The target was a histidine-containing phosphotransfer protein from Pentapetalae.

Target sequence: MALSIVKGLLEQYVQSLFNEGIINEQFSRIQHLKMVGRTEHFVQLINSYCLDVESILAQLASSFDLPEVDFSKLAALAAEVTERSSRIGAEHVRLACVDLMRACEQMQKQKFLLALDWTKTEVTQTQNKLQVLVQMERRIMRLEAKQKI

Starting nanobody, numbered sequentially rather than by an antibody scheme: QVQLVESGGGSVQAGGSLRLSCAASGKTSSIRIVGWFRQAPGKEREGVAALHIIFSDTYYADSVKGRFTVSLDNAKNTVYLQMNSLKPEDTALYYCAASRYSGLRLLIVENYAYWGQGTQVTVSA

Here is the predicted structure of the unmutated complex.
Amino acid sequence: MALSIVKGLLEQYVQSLFNEGIINEQFSRIQHLKMVGRTEHFVQLINSYCLDVESILAQLASSFDLPEVDFSKLAALAAEVTERSSRIGAEHVRLACVDLMRACEQMQKQKFLLALDWTKTEVTQTQNKLQVLVQMERRIMRLEAKQKI
Amino acid sequence: QVQLVESGGGSVQAGGSLRLSCAASGKTSSIRIVGWFRQAPGKEREGVAALHIIFSDTYYADSVKGRFTVSLDNAKNTVYLQMNSLKPEDTALYYCAASRYSGLRLLIVENYAYWGQGTQVTVSA
Repeated sequence: MALSIVKGLLEQYVQSLFNEGIINEQFSRIQHLKMVGRTEHFVQLINSYCLDVESILAQLASSFDLPEVDFSKLAALAAEVTERSSRIGAEHVRLACVDLMRACEQMQKQKFLLALDWTKTEVTQTQNKLQVLVQMERRIMRLEAKQKI
Repeated sequence: QVQLVESGGGSVQAGGSLRLSCAASGKTSSIRIVGWFRQAPGKEREGVAALHIIFSDTYYADSVKGRFTVSLDNAKNTVYLQMNSLKPEDTALYYCAASRYSGLRLLIVENYAYWGQGTQVTVSA
């Protein structure tokens, strides 16, 4: 009973993230790991993404604070967030990075700062929502372990 | 939590000009794109123009390029559509719309979350 309820809530939650646009079809493809018994790997991919993106955002901020701003380096870091977000299907973060890369192309410091702030907001919201999902997956794994002989 | 109000519609003769206004209120700091759409009688709503709030880039449908100009007044939270050299085929109900994201196709109705009520533009031959 409790296990089937938590599984149902997780399915509804994932669907709500998809309907809102936080995640896209690529996220559904990485959920395949759960179907082949690799749920812990799926959780690790999500946690890795969140940690890596936080680190890249910190590098973006520190590189921007230097006396001479290197927009080529900023563009490379922004492209890394874009690529990692595409790989797991974090669509809102990917879309926010579009403005970062435009600011780098135009070499516009103030517009880059505004776009970076927006990207940080989207990353925080996505990270918080993905951590709820991770906690539900861990709850399910604990309940499944309890049911085994 | 974003409200959009259009104004400035009316009737003009072909070759005339009108300026439409779109005033935004509420939680406007999240808006990245403002678009103008129109719907002629018996036709589907179509994208006319769009403006990126931060970068001031503008986008236009081919049918209005060179005749219409979109601009922003940040102090008034208002976007304008200047329509010059108007033609009878420009007759439509004109809508203002807003999106949180710039990475989407900008003249596509489905990519906009917030909509005004529309203002009528009528161009007589």

All structures and changes in binding described here were computed, not measured.

In step 1, p.Arg32Phe + p.Leu104Arg was predicted to impair binding when introduced into the nanobody. In the parent sequence, Arg32 of CDR1 had rested against target Trp118, and Leu104 of CDR3 against target Leu95. The variant had no reliable pose. Putting a charge beside a leucine may have been costly, but the two edits could not be separated.

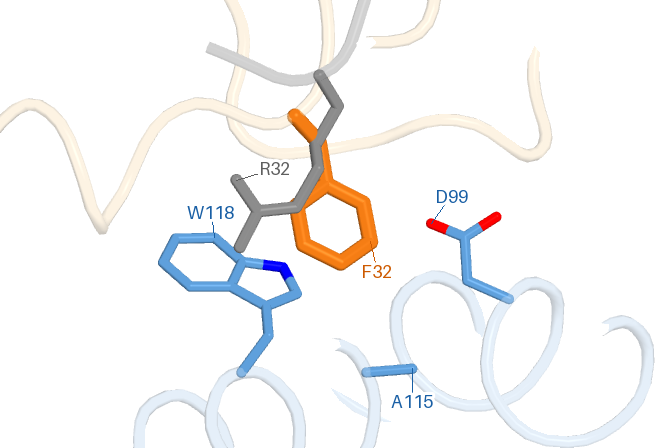
The p.Arg32Phe edit with target Asp99, Ala115 and Trp118, showing the old side chain in gray, the new one in orange and target residues in blue. Only one of the repeated predictions is pictured each time, with dashes for its possible hydrogen bonds; the discussion ignores those that don't recur across predictions.

In step 2, p.Arg100Lys + p.Leu104Val was likely a setback. Arg100 in CDR3 had formed a salt bridge with target Glu122, and the variant could not be placed with confidence. Both replacements kept their chemical class but were shorter, so lost reach toward target Glu122 or Leu95 was a possible cause.

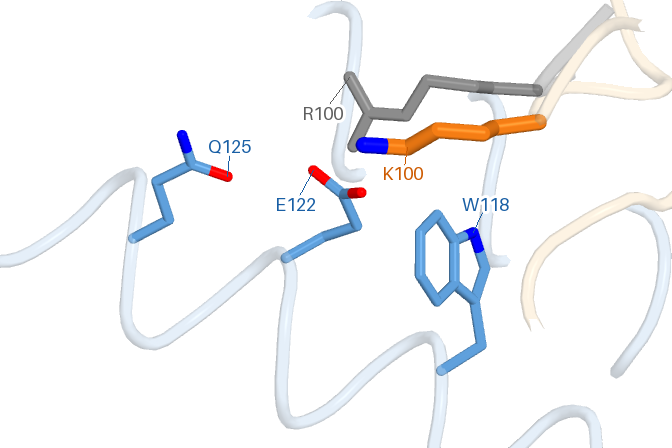
The p.Arg100Lys edit with target Trp118, Glu122 and Gln125.

Step 3 modeled p.Ile54Leu, which appeared to enhance binding and entered the parent sequence. This CDR2 position lay against target Lys111 and Leu114 both before and after, while neighboring Phe55 gained contact with target Gln106. Moving the side-chain branch away from the backbone may have let the loop settle more closely.

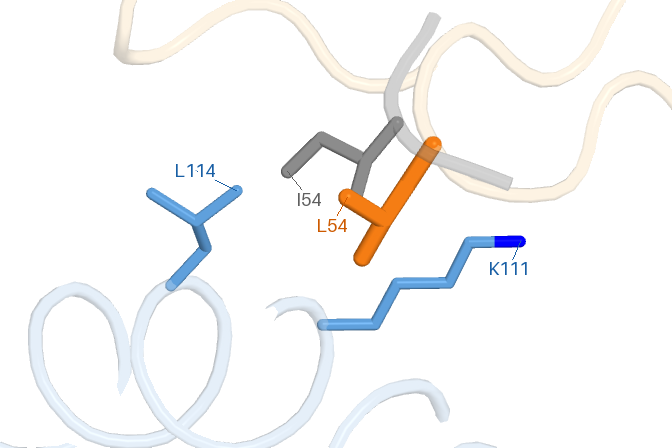
The p.Ile54Leu edit with target Lys111 and Leu114.

Had step 4's p.Asp57Gln + p.Tyr101Trp + p.Ser102Asn gone ahead, the parent sequence would have been the far better predicted binder. Asp57 in CDR2 had paired with target Arg102. In CDR3, Tyr101 had hydrogen-bonded to target His92 and Glu122 and touched Leu95, while Ser102 had hydrogen-bonded to target Asp99. No dependable pose remained, perhaps because of the lost charge or the added bulk.

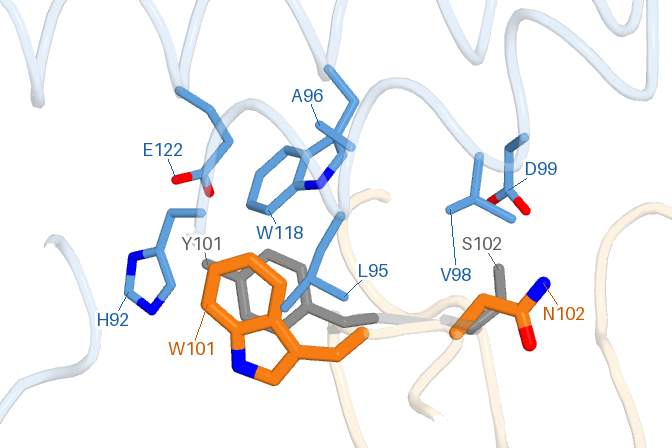
The p.Tyr101Trp + p.Ser102Asn edits, laid onto the earlier design's pose, with target His92, Leu95, Asp99 and Glu122.

For the step 5 variant, p.Phe55Trp + p.Ser99Ala + p.Tyr101Ile, predicted affinity held about steady, and the parent sequence was kept. Trp55 retained the phenylalanine's contacts with target Arg102, Ala103 and Lys111, lost Gln106, and added a hydrogen bond to Asp99, as an indole NH can. Ile101 still touched target His92 and Glu122 but lacked the tyrosine's hydrogen bonds. Binder position 99 made no lasting contact either way, while Arg32 gained a salt bridge to target Glu122 and a hydrogen bond to the Trp118 backbone. Gains and losses may have canceled.

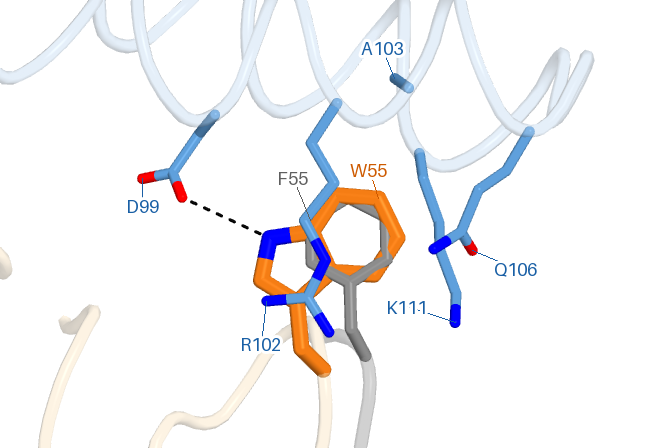
The p.Phe55Trp edit with target Asp99, Arg102, Ala103, Gln106 and Lys111.

In step 6, p.Gly103Tyr + p.Leu106His, both in CDR3, was expected to leave binding roughly as it was, and was not retained. Gly103 had only grazed target Leu95 and Val98, whereas Tyr103 packed against Leu95. Possibly offsetting this, Leu104 lost its own contact with that leucine and Tyr101 lost its hydrogen bond to target Glu122. Neither residue at binder position 106 engaged the target steadily.

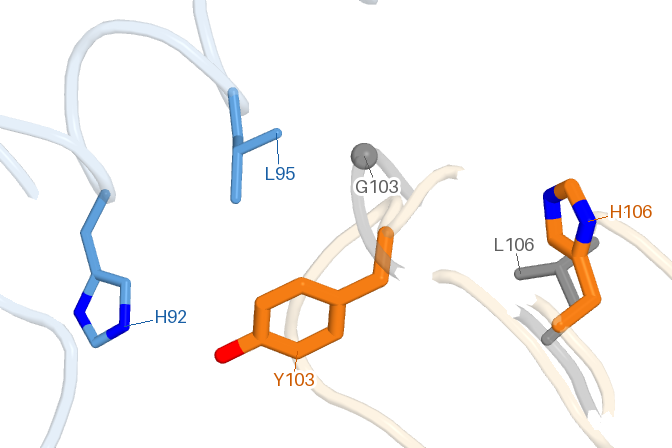
The p.Gly103Tyr + p.Leu106His edits, with the old binder laid onto the new pose, beside target His92 and Leu95.

When introduced in step 7, p.Ser102Lys + p.Gly103Phe severely impaired predicted binding and left no credible pose. Lysine could in principle have paired with target Asp99, the serine's former partner. However, two large side chains in place of two small ones may have crowded the loop against the target's helical surface.

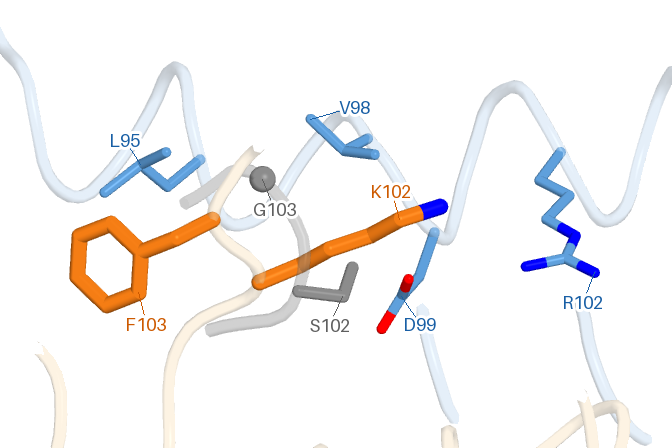
The p.Ser102Lys + p.Gly103Phe edits, laid onto the earlier design's pose, with target Leu95, Val98, Asp99 and Arg102.

In step 8, p.Phe55Ile + p.Tyr101Phe was likely a major setback, and its pose was uncertain. It removed both the ring that had spanned target Asp99 through Lys111 and the hydroxyl available to target His92 and Glu122. Since step 5 had tolerated losing that hydroxyl, the ring was the likelier cause, though neither edit was tested alone.

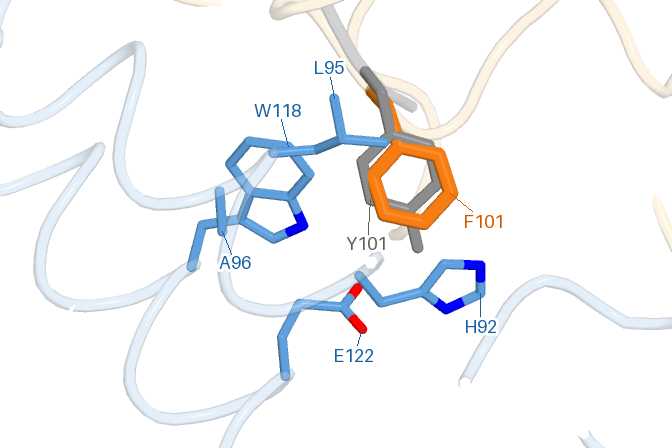
The p.Tyr101Phe edit with target His92, Leu95, Trp118 and Glu122.

Step 9 modeled p.Arg32Ser + p.Leu54Phe, which appeared to impair binding greatly and gave no trustworthy placement. Serine was probably too short to reach target Trp118 as arginine had, and phenylalanine may have been too broad for the leucine's place against target Lys111 and Leu114.

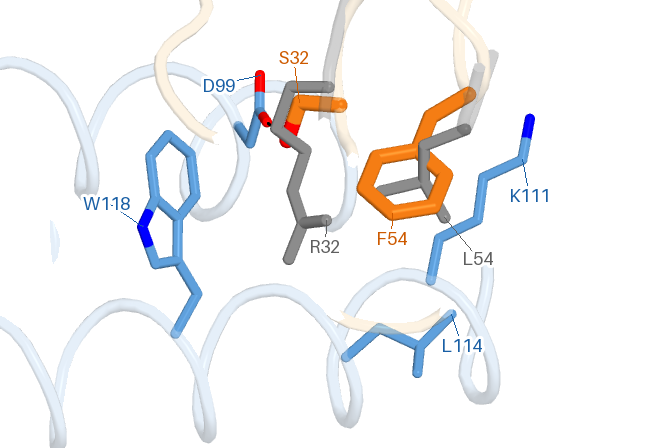
The p.Arg32Ser + p.Leu54Phe edits with target Asp99, Lys111, Leu114 and Trp118.

Had step 10's p.Phe55Asn + p.Ser102Ala been adopted, the parent sequence would have remained much the better predicted binder. The variant lacked a convincing pose. Both original residues had contacted target Asp99, and losing the broad ring, the serine's hydrogen bond or both may have undone that part of the interface.

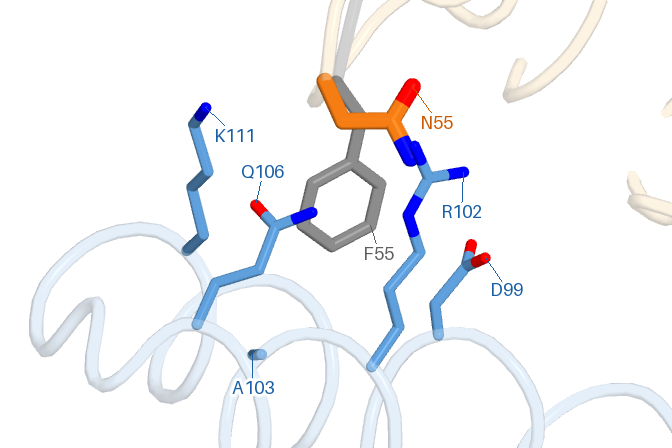
The p.Phe55Asn edit, laid onto the earlier design's pose, with target Asp99, Arg102, Ala103 and Lys111.

For the step 11 variant, p.Phe55Trp + p.Tyr101Ile + p.Gly103Tyr, predicted affinity improved greatly, and it became the parent sequence. Trp55 again hydrogen-bonded to target Asp99 while covering Arg102, Ala103 and Lys111. Ile101 touched only target His92, and Tyr103 took over two of the roles of Tyr101, hydrogen-bonding to His92 and packing against target Leu95. Each edit had appeared in a neutral step, which suggested cooperation: a smaller residue at binder position 101 may have made room for the new tyrosine.

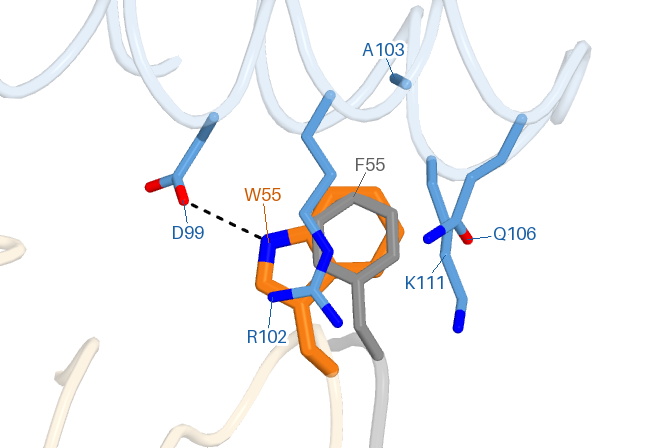
The p.Phe55Trp edit with target Asp99, Arg102, Ala103, Gln106 and Lys111.

In step 12, the reversion p.Tyr103Gly was expected to weaken binding sharply. Glycine lost the hydrogen bond to target His92 and only brushed Leu95. This single edit showed how much the modeled interface depended on that side chain once Trp55 and Ile101 were present.

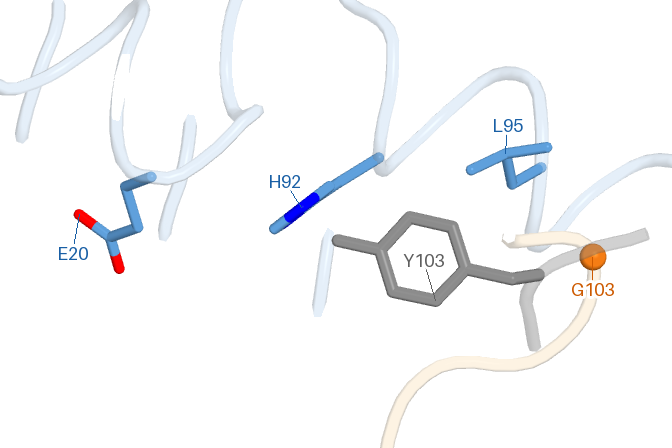
The p.Tyr103Gly edit with target Glu20, His92 and Leu95.

When introduced in step 13, p.Ile53Val + p.Ser102Asn had little effect on predicted binding and was not kept. Position 53 in CDR2 had no persistent target contact in either form. Asn102 preserved the hydrogen bond to target Asp99 and added both packing and a backbone hydrogen bond with target Leu95. Leu54 gained contact with Asp99, but Leu104 lost Leu95. Asparagine thus seemed acceptable here, making it a less likely culprit in step 4.

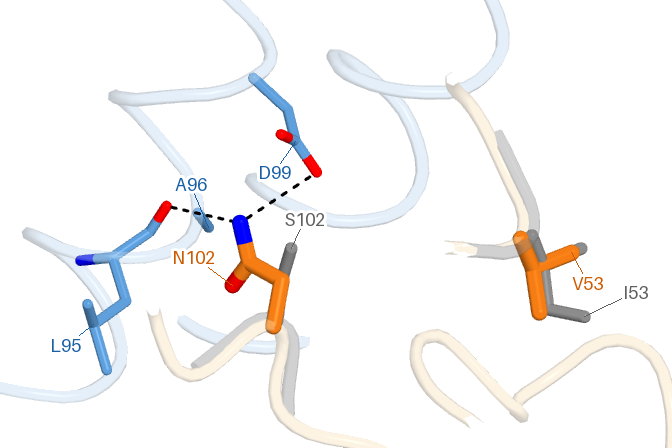
The p.Ile53Val + p.Ser102Asn edits with target Leu95, Ala96 and Asp99.

In step 14, p.Asp57Trp + p.Arg100Lys was likely a large setback, with no reliable pose. Arg100 by then made only marginal contact with target Glu122, whereas Asp57 still formed its salt bridge with target Arg102. Losing that pairing was the more plausible cause, although lysine at binder position 100 had also featured in the decline at step 2.

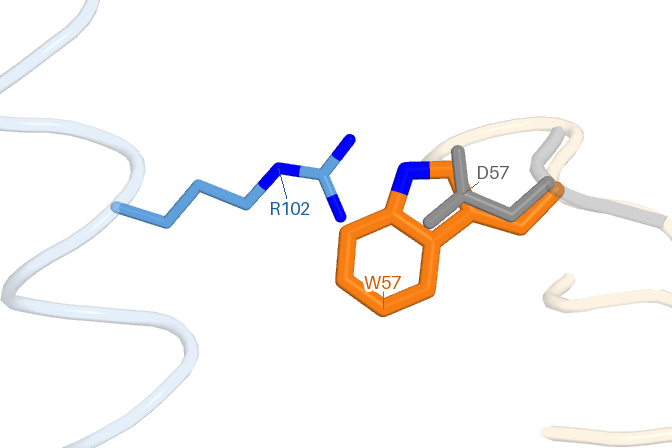
The p.Asp57Trp edit, laid onto the earlier design's pose, with target Arg102.

Step 15 modeled p.Leu106His + p.Ala113Asp, which appeared to enhance binding and was carried forward. Neither CDR3 position held a steady contact before or after, but His52 in CDR2 newly packed against target Trp118. Any benefit was presumably indirect, perhaps through loop shape.

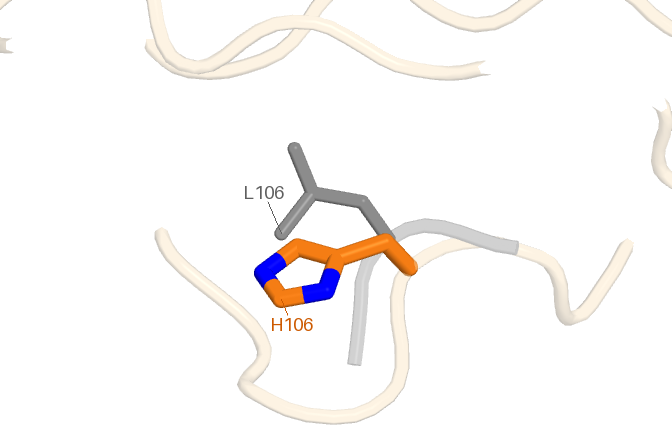
The p.Leu106His edit, with no target residue near enough to draw.

With step 16's p.Val34Leu + p.Ile108Leu, the parent sequence was outperformed as a predicted binder and was replaced. These positions, in CDR1 and CDR3 respectively, had no sustained target contact with either the old or the new residues. The contacts did not explain the gain.

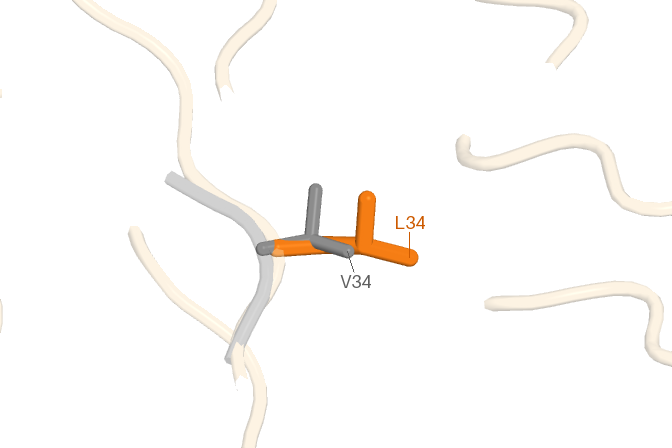
The p.Val34Leu edit, with no target residue within drawing range.

For the step 17 variant, p.Tyr103His, predicted affinity stayed about level, and tyrosine was retained. Histidine lost the hydrogen bond to target His92 and scarcely reached Leu95, but Ile101 picked up contact with that leucine. Set beside the glycine result, this suggested that a ring at this position mattered more than the particular hydrogen bond.

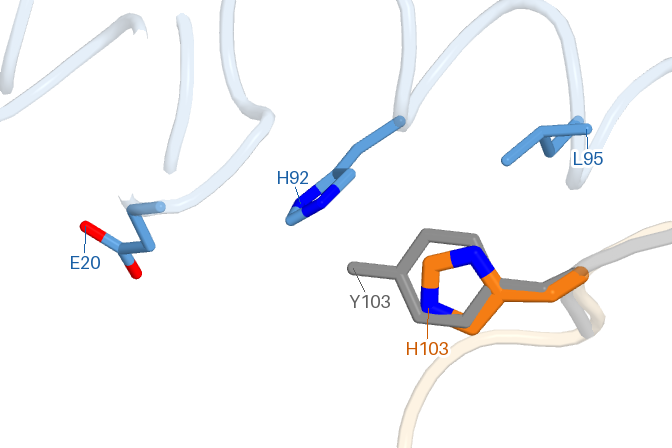
The p.Tyr103His edit with target Glu20, His92 and Leu95.

The best design was that of step 16, carrying p.Val34Leu + p.Ile54Leu + p.Phe55Trp + p.Tyr101Ile + p.Gly103Tyr + p.Leu106His + p.Ile108Leu + p.Ala113Asp. It was predicted to bind far better than the starting nanobody, with a confidently modeled interface.

Final sequence: QVQLVESGGGSVQAGGSLRLSCAASGKTSSIRILGWFRQAPGKEREGVAALHILWSDTYYADSVKGRFTVSLDNAKNTVYLQMNSLKPEDTALYYCAASRISYLRHLLVENYDYWGQGTQVTVSA

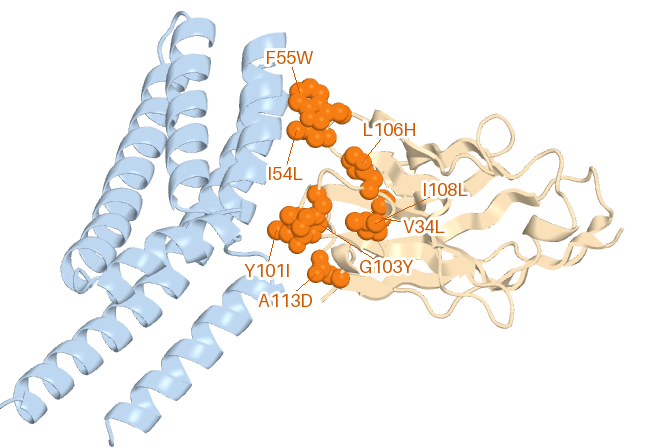
The final complex, with the target in pale blue, the binder in pale orange and side chains that differ from the start as orange spheres.

Overall, the predictions favored a binder that combined broad packing on the target's helices with a few polar anchors. In CDR2, they favored leucine at 54 against target Lys111, Leu114 and Trp118, and an aromatic at 55, tryptophan in the best design, across target Arg102, Ala103 and Lys111. Target Asp99 took hydrogen bonds from binder His52, Trp55 and a small polar residue at 102, either serine or asparagine. Salt bridges flanked this center, from binder Asp57 to target Arg102 and from binder Arg32, which also lay against Trp118, to target Glu122. Around target His92 and Leu95, the preferred CDR3 arrangement was isoleucine at 101 together with tyrosine or histidine at 103, with Leu104 alongside.

The clearest thing to avoid was glycine at binder position 103 once Trp55 and Ile101 were in place. On the weaker evidence of combined edits, the predictions also disfavored a nonaromatic residue at 55, phenylalanine at 54, lysine or alanine at 102, lysine at 100, and replacing Arg32, Asp57 or Leu104.